This wiki page covers the ComEA family DNA-binding protein from Thomasclavelia.

Target sequence: MQLPEGENLISLNNASKEQLMTIKGIGDKTADKIIEYRQKQRFNMIEDIKNISGIGDKTYLRIRSLLCL

Starting design, an antibody Fv with heavy chain (H:) and light chain (L:), each numbered sequentially from its first residue: VH: QVQLQESGPGLVKPSETLSLTCTVSGYSITGNYYWNWIRQPFGKGLEWMGYIDYDGDTTFNPSLKNRVTISRDTSKNQFSLKLSSVTAADTAVYYCARLDGAGLKYYWGQGTTVTVSS VL: DIQMTQSPSSLSASVGDRVTITCRASQDVYSLLNWYQQKPGKAPKLLIYYASKLQSGVPSRFSGSGSGTDYTFTISSLQPEDIATYFCQQFYNHTSTFGGGTKLEIK

Computed backbone of the complex, before any changes:
Amino acid sequence: MQLPEGENLISLNNASKEQLMTIKGIGDKTADKIIEYRQKQRFNMIEDIKNISGIGDKTYLRIRSLLCL
Amino acid sequence: QVQLQESGPGLVKPSETLSLTCTVSGYSITGNYYWNWIRQPFGKGLEWMGYIDYDGDTTFNPSLKNRVTISRDTSKNQFSLKLSSVTAADTAVYYCARLDGAGLKYYWGQGTTVTVSS
Amino acid sequence: DIQMTQSPSSLSASVGDRVTITCRASQDVYSLLNWYQQKPGKAPKLLIYYASKLQSGVPSRFSGSGSGTDYTFTISSLQPEDIATYFCQQFYNHTSTFGGGTKLEIK
Repeated sequence: MQLPEGENLISLNNASKEQLMTIKGIGDKTADKIIEYRQKQRFNMIEDIKNISGIGDKTYLRIRSLLCL
Repeated sequence: QVQLQESGPGLVKPSETLSLTCTVSGYSITGNYYWNWIRQPFGKGLEWMGYIDYDGDTTFNPSLKNRVTISRDTSKNQFSLKLSSVTAADTAVYYCARLDGAGLKYYWGQGTTVTVSS
Repeated sequence: DIQMTQSPSSLSASVGDRVTITCRASQDVYSLLNWYQQKPGKAPKLLIYYASKLQSGVPSRFSGSGSGTDYTFTISSLQPEDIATYFCQQFYNHTSTFGGGTKLEIK
């Protein structure tokens, strides 16, 4: 899948909670878990988001193209 | 590059259904984005009408909810608007627009004017 | 539903003037707010995103500020090509709400 020109990606390590919540499937609790995770350790690859409870393989495949580190 | 083009009748009679189609090129509508209809009455502000997303789920402006249907034809890479029971107040320029997954940027179509008149 | 109140609805200013436009949201939108320029017969063009970030290719005379419910758009030195209508747009909670717009004219 090729990203469109000018695609704006959401940083796992830097985006605000509210920016994360703009992604379909990332609600209040999931965004809190992402922020809690990155306070303890950096996301080193996009696949690391699957370490967040509530984000399985199916969700990851739908959202991975919206993410960057 | 991604292009969006609106098509449909420019004139609709009161009480009838306004129907528009957006043809998308350069990207599949089943990708990662939100496929929107937004209108602008002449000399007035923009009003978001709703979207159909890449999974086929719809969300509508509550003020229009009872009159708006948005659908897609993935084989033609098109999505469509139906607005029922139109009045002169529905006369506007209608835009289709792609909203990126971050909810940040619209990529707008050209816009098409629809006039509701006898 | 989030209401956006934009003011003024119109204004007239001279080349070189500082122009300020405001939007107030009915609730916190967490700086998930954009500013657009729209010229007659054209689709809106994004100028400012996340309340304060300048879109690529947009002149630096355009800026945005604010947080919470109160947001401000500024043109530091008005140019003749800036005649247009300007809109704010919030995108919190997967819905879009636009301000009513500000029609800017040059004296």

Structures and binding outcomes alike are computed here; nothing has been measured.

Step 1 made two mutations in the heavy chain: H:Y to R at position 34, in CDR-H1, and H:G to L at position 101, in CDR-H3. Computed binding stayed about the same, so neither was kept and the starting design remained the working design. In that design, H:Y34 only grazed T22 and K24 (residues without a prefix are the target's), and H:G101 lightly met T22 and L66. In the variant, the R34 side chain hydrogen-bonded to the backbone of T22, and L101 rested against L66. The binder also shifted, and the backbone hydrogen bond from H:A102 moved from T22 to Q19. The new contacts may simply have been offset by the rearrangement.

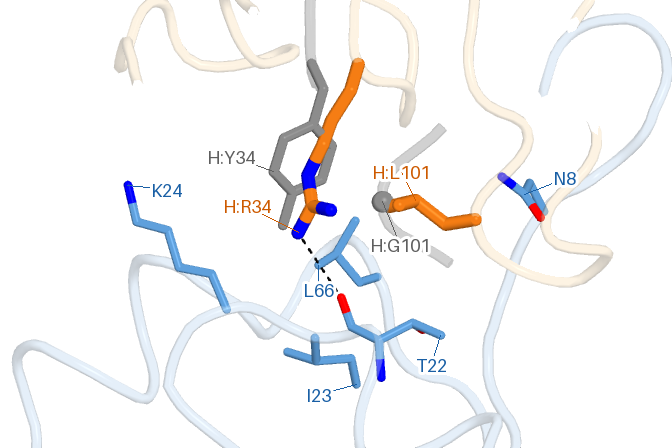
H:Y34R and H:G101L beside the target's T22, K24 and L66, with the old side chains in gray, the new ones in orange and the target's residues in blue. These views use one predicted model apiece and draw its polar contacts as dashes; a bond that most other predictions lack is treated as absent in the text.

Step 2 changed two positions in CDR-H3, with H:R to Y at position 98 and H:A to F at position 102. The variant was predicted to bind worse, and the working design stood. H:R98 had lightly touched P4 and E7, while H:A102 gave a backbone hydrogen bond to T22. The model could not place the variant reliably, so its new contacts can't be read. One possible cost is the loss of arginine's positive charge near the negative E7, but the pair was not separated.

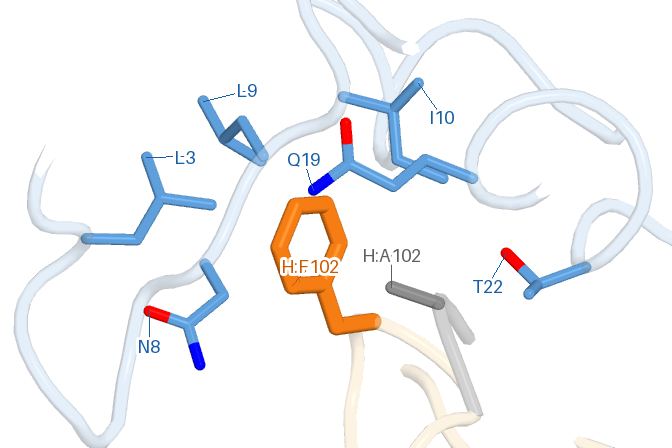
H:A102F, with the target's L9, Q19 and T22 among the residues drawn.

Step 3 combined H:D to Y at position 57, in CDR-H2, with H:R to F at position 98, in CDR-H3. This too was expected to be a weaker binder, and both mutations were dropped. In the working design, H:D57 skimmed K24 and H:R98 skimmed P4 and E7. Again the variant had no dependable placement. Tyrosine removes a negative charge that sat near the positive K24, which may have hurt, though the change at 98 could be to blame instead.

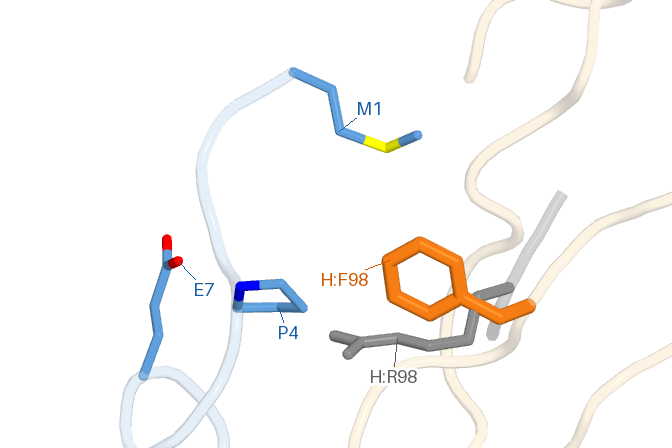
H:R98F, drawn with the target's M1, P4 and E7.

Step 4 brought together three mutations: H:G to Q at position 31 and H:Y to R at position 34, both in CDR-H1, and L:Y to H at position 50, in CDR-L2. Computed binding went down, and none was carried forward. H:G31 had no lasting contact with the target, H:Y34 grazed T22 and K24, and L:Y50 lay against Q19 on a target helix. No contacts could be trusted in the variant. Histidine is smaller and more polar than tyrosine, so it may cover Q19 less well, but three changes at once leave the cause open.

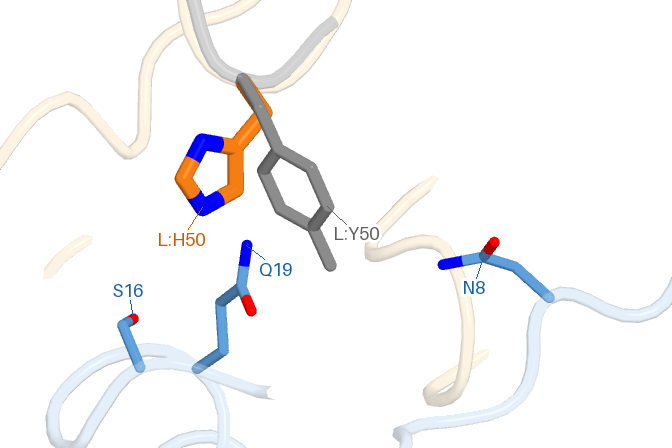
L:Y50H laid onto the earlier design's pose, near the target's S16 and Q19.

Step 5 put H:Y to W at position 27, in CDR-H1, alongside L:Y to F at position 50, in CDR-L2. The variant was predicted to bind better, and with both mutations kept it became the working design. Position 27 made no lasting contact with the target before or after. At position 50 the change was visible: tyrosine had rested on Q19 alone, whereas phenylalanine lay across E18, Q19 and T22. The binder also shifted slightly in its placement, and H:Y34 came to rest on K24. Phenylalanine lacks tyrosine's polar hydroxyl, which may suit a position that works by packing, though the tryptophan was never tested apart from it.

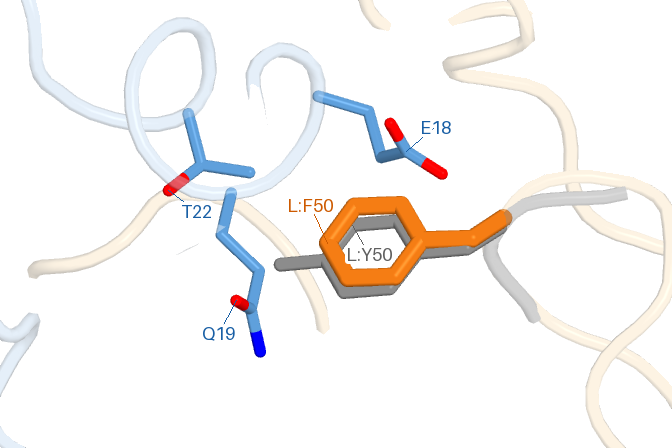
L:Y50F, with the old binder laid onto the new pose, beside the target's E18, Q19 and T22.

Step 6 tried H:N to Y at position 32, in CDR-H1, together with L:F to Y at position 50, which undid one of the mutations just adopted. Computed binding went down by a large margin, and the working design kept N32 and F50. H:N32 had been hydrogen-bonded to S65 and packed against L66, both on a target helix, while L:F50 covered E18, Q19 and T22. The variant's placement was too uncertain to read. Tyrosine is much bulkier than asparagine and may not fit where N32 held S65, but the reversal at position 50 could have added to the loss.

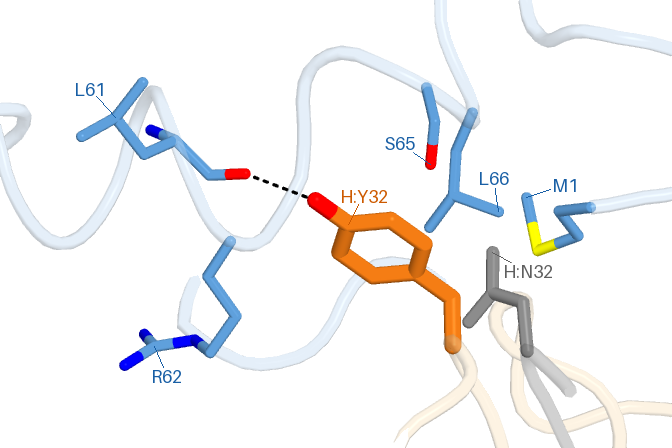
H:N32Y, with the target's R62, S65 and L66 among the residues drawn.

Step 7 paired H:Y to N at position 34, in CDR-H1, with H:L to T at position 99, in CDR-H3. The result was expected to be a weaker binder, and neither mutation was taken up. H:Y34 had been resting on K24; N34 held nothing on the target. H:L99 had no lasting target contact, and neither did T99. Elsewhere, L:H94 lost its hydrogen bond to the backbone of T22. Asparagine is smaller than tyrosine and has no ring to lay over the lysine, a plausible part of the loss.

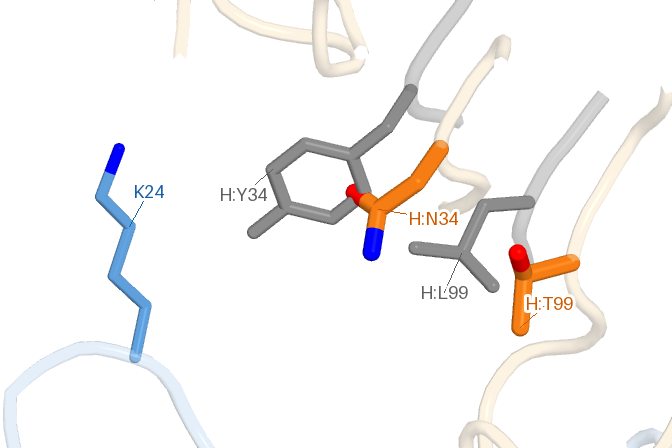
H:Y34N and H:L99T, drawn with the target's K24.

Step 8 introduced H:D to L at position 55, in CDR-H2, and H:G to Y at position 101, in CDR-H3. The variant was predicted to bind better, and both mutations passed into the working design. H:D55 had formed a salt bridge with R62; L55 packed against the same residue instead. H:G101 had only skimmed L66, and Y101 now pressed against it. The gain came despite losses elsewhere as the binder moved: H:D53 gave up its salt bridge with K24, H:Y34 left K24, and L:H94 left I23. Glycine has no side chain to offer, so tyrosine's large ring beside the greasy L66 is a likely contributor, though the two mutations were not tried singly.

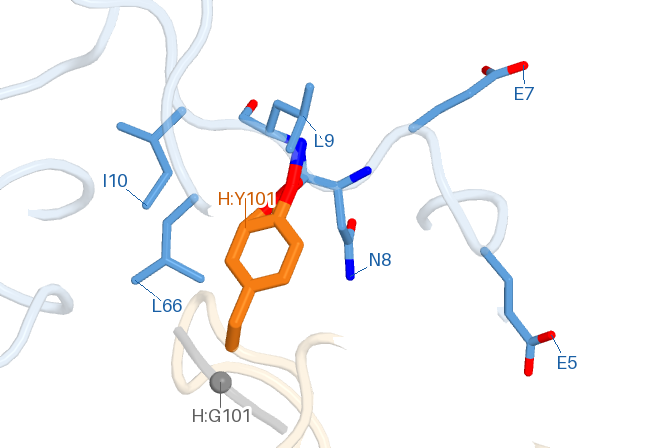
H:G101Y, with the target's I10 and L66 among the residues drawn.

Step 9 altered CDR-H3 with H:L to I at position 104 and H:Y to L at position 106. Computed binding fell, and the working design was unchanged. H:L104 had lightly touched L3, while I104 settled against T22. Position 106 had no lasting target contact in either version. The contacts therefore don't account for the loss.

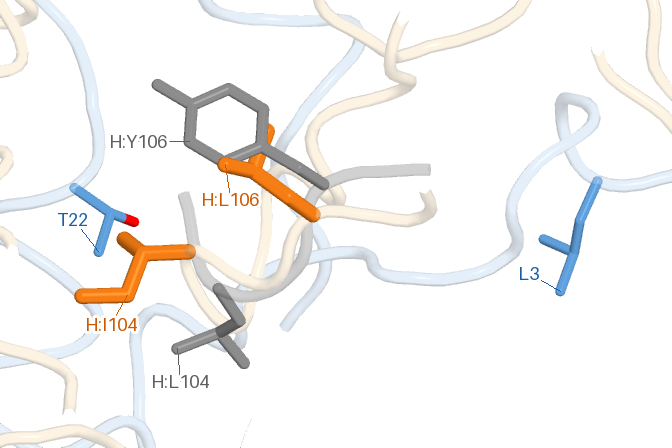
H:L104I and H:Y106L near the target's L3 and T22.

Step 10 joined H:W to Y at position 27, in CDR-H1, which restored the original residue, with L:H to F at position 94, in CDR-L3. The variant was predicted to bind worse, so W27 and H94 stayed. H:W27 had packed against E5, and Y27 rested on both P4 and E5. L:H94 had hydrogen-bonded to the backbones of T22 and K24 and leaned on K24; F94 packed on T22, I23 and K24 but formed no hydrogen bond. Phenylalanine's side chain cannot make one, which may explain part of the drop, even though H:Y33 gained a hydrogen bond to N8 and H:N32 came to rest on S65.

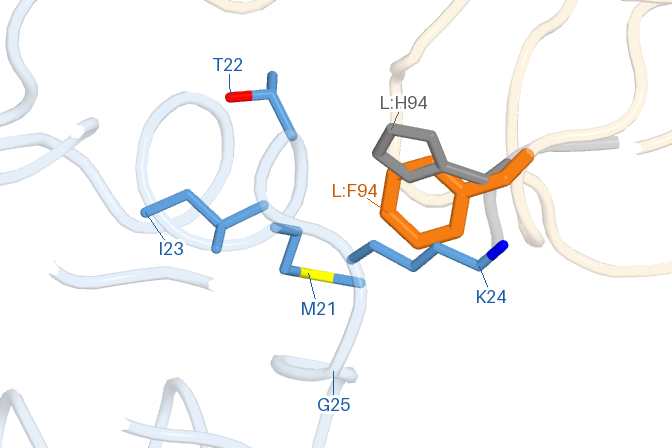
L:H94F beside the target's T22, I23 and K24.

Step 11 set H:L to Q at position 104, in CDR-H3, with L:F to L at position 50, in CDR-L2. The pair was expected to make a weaker binder, and neither was kept. H:Q104 rested on T22, where L104 had only skimmed L3. L:F50 had packed firmly on E18, Q19 and T22; L50 met the same three residues only lightly. Leucine has no aromatic ring to spread over that patch, a reasonable partial explanation.

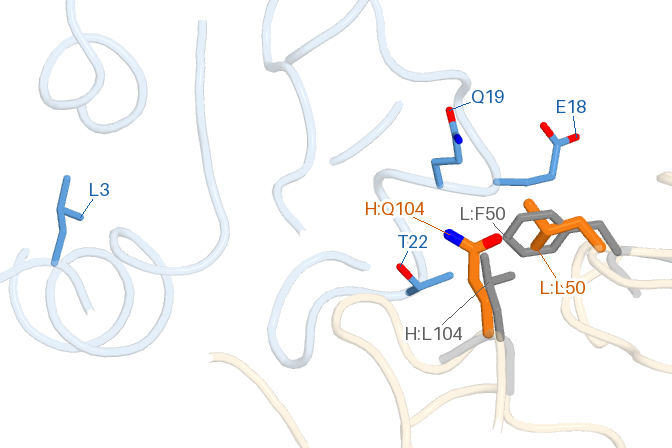
L:F50L and H:L104Q, drawn with the target's L3, E18, Q19 and T22.

Step 12 changed three heavy-chain positions: H:Y to N at 33, in CDR-H1, H:Y to W at 51, in CDR-H2, and H:Y to W at 101, in CDR-H3. Computed binding went down, and all three tyrosines remained. H:Y33 had lightly touched E5 and G6, and N33 only G6. H:Y51 lost its slight contact with K24 on becoming tryptophan. H:Y101 had packed on L66, whereas W101 lay against N8 and I10. Tryptophan's greater bulk may have forced that move. New contacts from H:W27 to G6, and from H:S28 to L3 and P4, did not make up the difference.

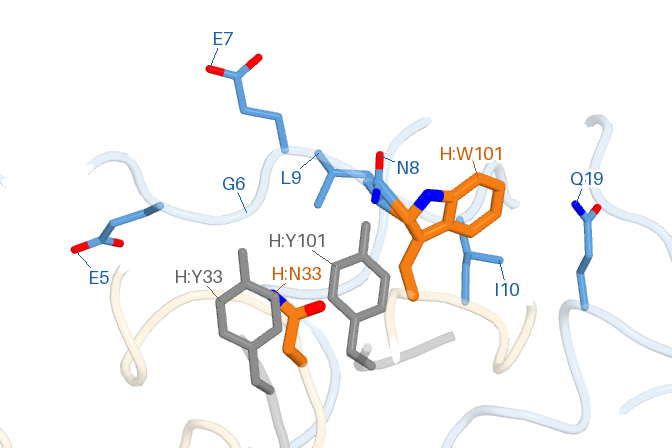
H:Y101W and H:Y33N, with the target's G6, N8 and I10 among the residues drawn.

Step 13 placed glycine at three positions, with H:Y to G at 54, in CDR-H2, H:A to G at 102, in CDR-H3, and L:Y to G at 49, in the framework. The variant was predicted to bind worse, and the working design stood. The H:Y54 side chain had hydrogen-bonded to the backbone of R62 and packed against L66; G54 kept neither contact. H:A102 had grazed T22, while G102 made a backbone hydrogen bond to it. L:Y49 had no lasting target contact before or after. Having no side chain, glycine cannot replace what Y54 did, which fits the loss without proving that this position alone caused it.

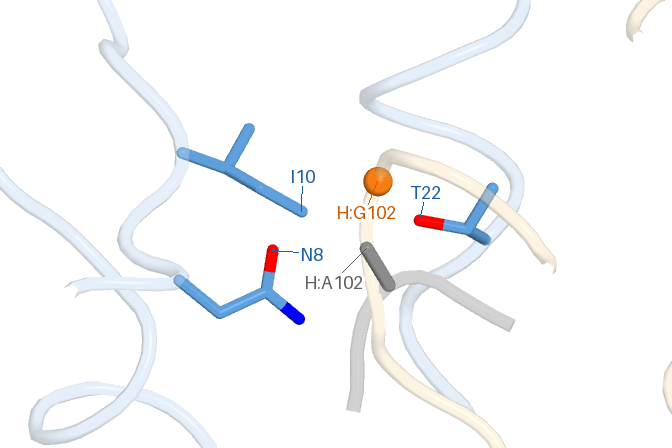
H:A102G near the target's N8, I10 and T22.

Step 14 combined H:Y to H at position 101, in CDR-H3, with L:Y to L at position 30, in CDR-L1. Computed binding dropped, and neither mutation was carried forward. H:H101 still packed against L66, added I10, and formed a backbone hydrogen bond to T22. L:L30 touched the same M21 and D28 as Y30 had. On contacts alone the variant looks no poorer, so the reason remains unclear.

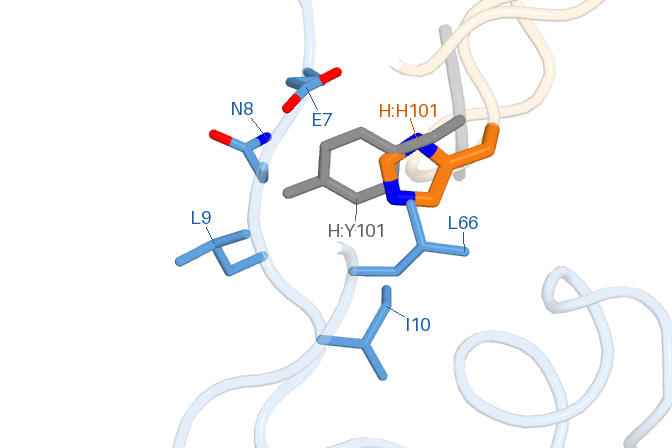
H:Y101H, with the target's I10 and L66 among the residues drawn.

Step 15 made H:Y to F at position 51, in CDR-H2, and L:H to R at position 94, in CDR-L3. The variant was predicted to bind far worse, and the working design kept Y51 and H94. H:Y51 had only skimmed K24, and F51 had no lasting contact. L:H94 had hydrogen-bonded to the backbones of T22 and K24; R94 lost those bonds and sat close to K24. Two positive charges so near each other should repel, probably a large part of the damage. The hydrogen bond from H:T59 to K24 disappeared as well.

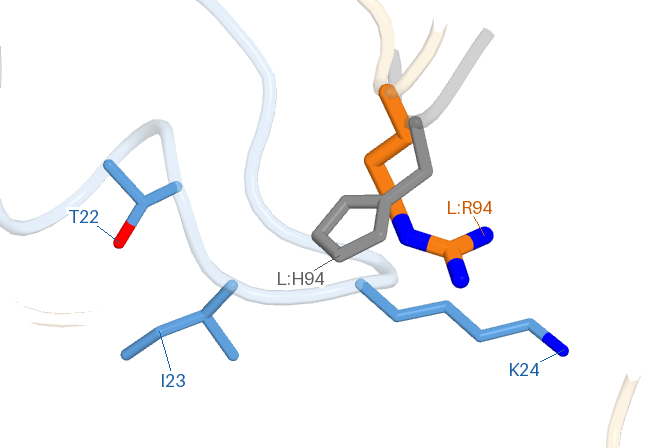
L:H94R beside the target's T22, I23 and K24.

Step 16 changed three residues in CDR-H3: H:L to I at position 99, H:D to L at position 100, and H:L to I at position 104. The variant was expected to be a stronger binder, and all three entered the working design. None of the new side chains held a lasting contact with the target, although D100 had grazed N8 and L104 had grazed L3. The binder shifted, L:H94 gained packing on I23, and H:Y101 left L66. These contacts don't explain the gain, nor do they show which mutation mattered.

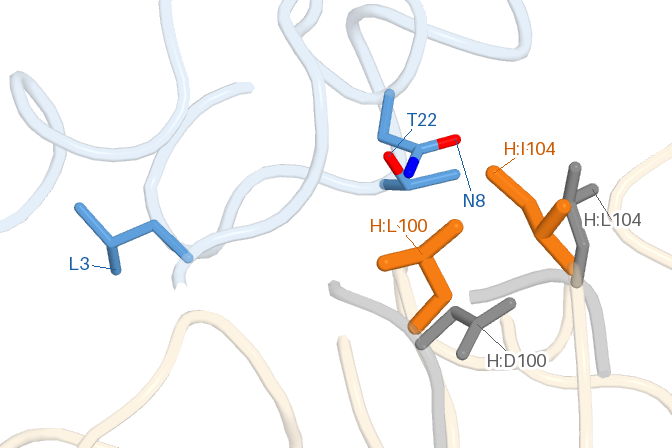
H:D100L and H:L104I, drawn with the target's L3, N8 and T22.

The design from step 16 is the overall best, predicted to bind far better than the starting design. It carries H:Y27W, H:D55L, H:L99I, H:D100L, H:G101Y, H:L104I and L:Y50F.

Final design: VH: QVQLQESGPGLVKPSETLSLTCTVSGWSITGNYYWNWIRQPFGKGLEWMGYIDYLGDTTFNPSLKNRVTISRDTSKNQFSLKLSSVTAADTAVYYCARILYAGIKYYWGQGTTVTVSS VL: DIQMTQSPSSLSASVGDRVTITCRASQDVYSLLNWYQQKPGKAPKLLIYFASKLQSGVPSRFSGSGSGTDYTFTISSLQPEDIATYFCQQFYNHTSTFGGGTKLEIK

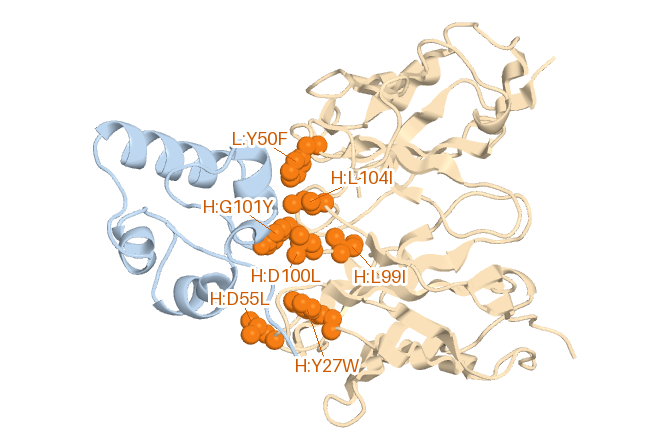
The whole final complex, with the target in pale blue, the binder in pale orange and the side chains that differ from the start as orange spheres.

The predictions favor a binder that grips two neighboring areas of this target. On the helix carrying R62, S65 and L66, the heavy chain does most of the work. Position 32 wants a small polar side chain: N32 hydrogen-bonds to S65 and still packs on L66, and the one bulky replacement tried came with a large predicted loss. Position 54 wants an aromatic that can also hydrogen-bond, as Y54 does with the backbone of R62. Position 55 can take a greasy leucine against R62, while H:D57 supplies a salt bridge to that arginine in the final model.

Around E18, Q19, M21 and T22, the light chain leads. Position 50 favors phenylalanine; tyrosine, histidine and leucine all appeared in weaker combinations, though never alone. L:Y30 and L:L32 add packing on M21. Position 94 wants a neutral side chain that can hydrogen-bond to the backbones of T22 and K24. Histidine did this, phenylalanine could not, and arginine brought an unwelcome positive charge to K24.

In CDR-H3, tyrosine at position 101 was favored over the tryptophan and histidine tried later, each alongside other changes. Its partner moved from L66 to T22, so the ring seems more dependable than any single contact. Isoleucine at 104 appeared in both a weaker and a stronger variant, so its effect depends on its companions or is small.

The things to avoid are extra positive charge near K24, loss of the side chain at H:54, and bulk at H:32. It also seems wise to leave H:R98 alone, since both aromatic replacements came in weaker pairs, though neither was isolated.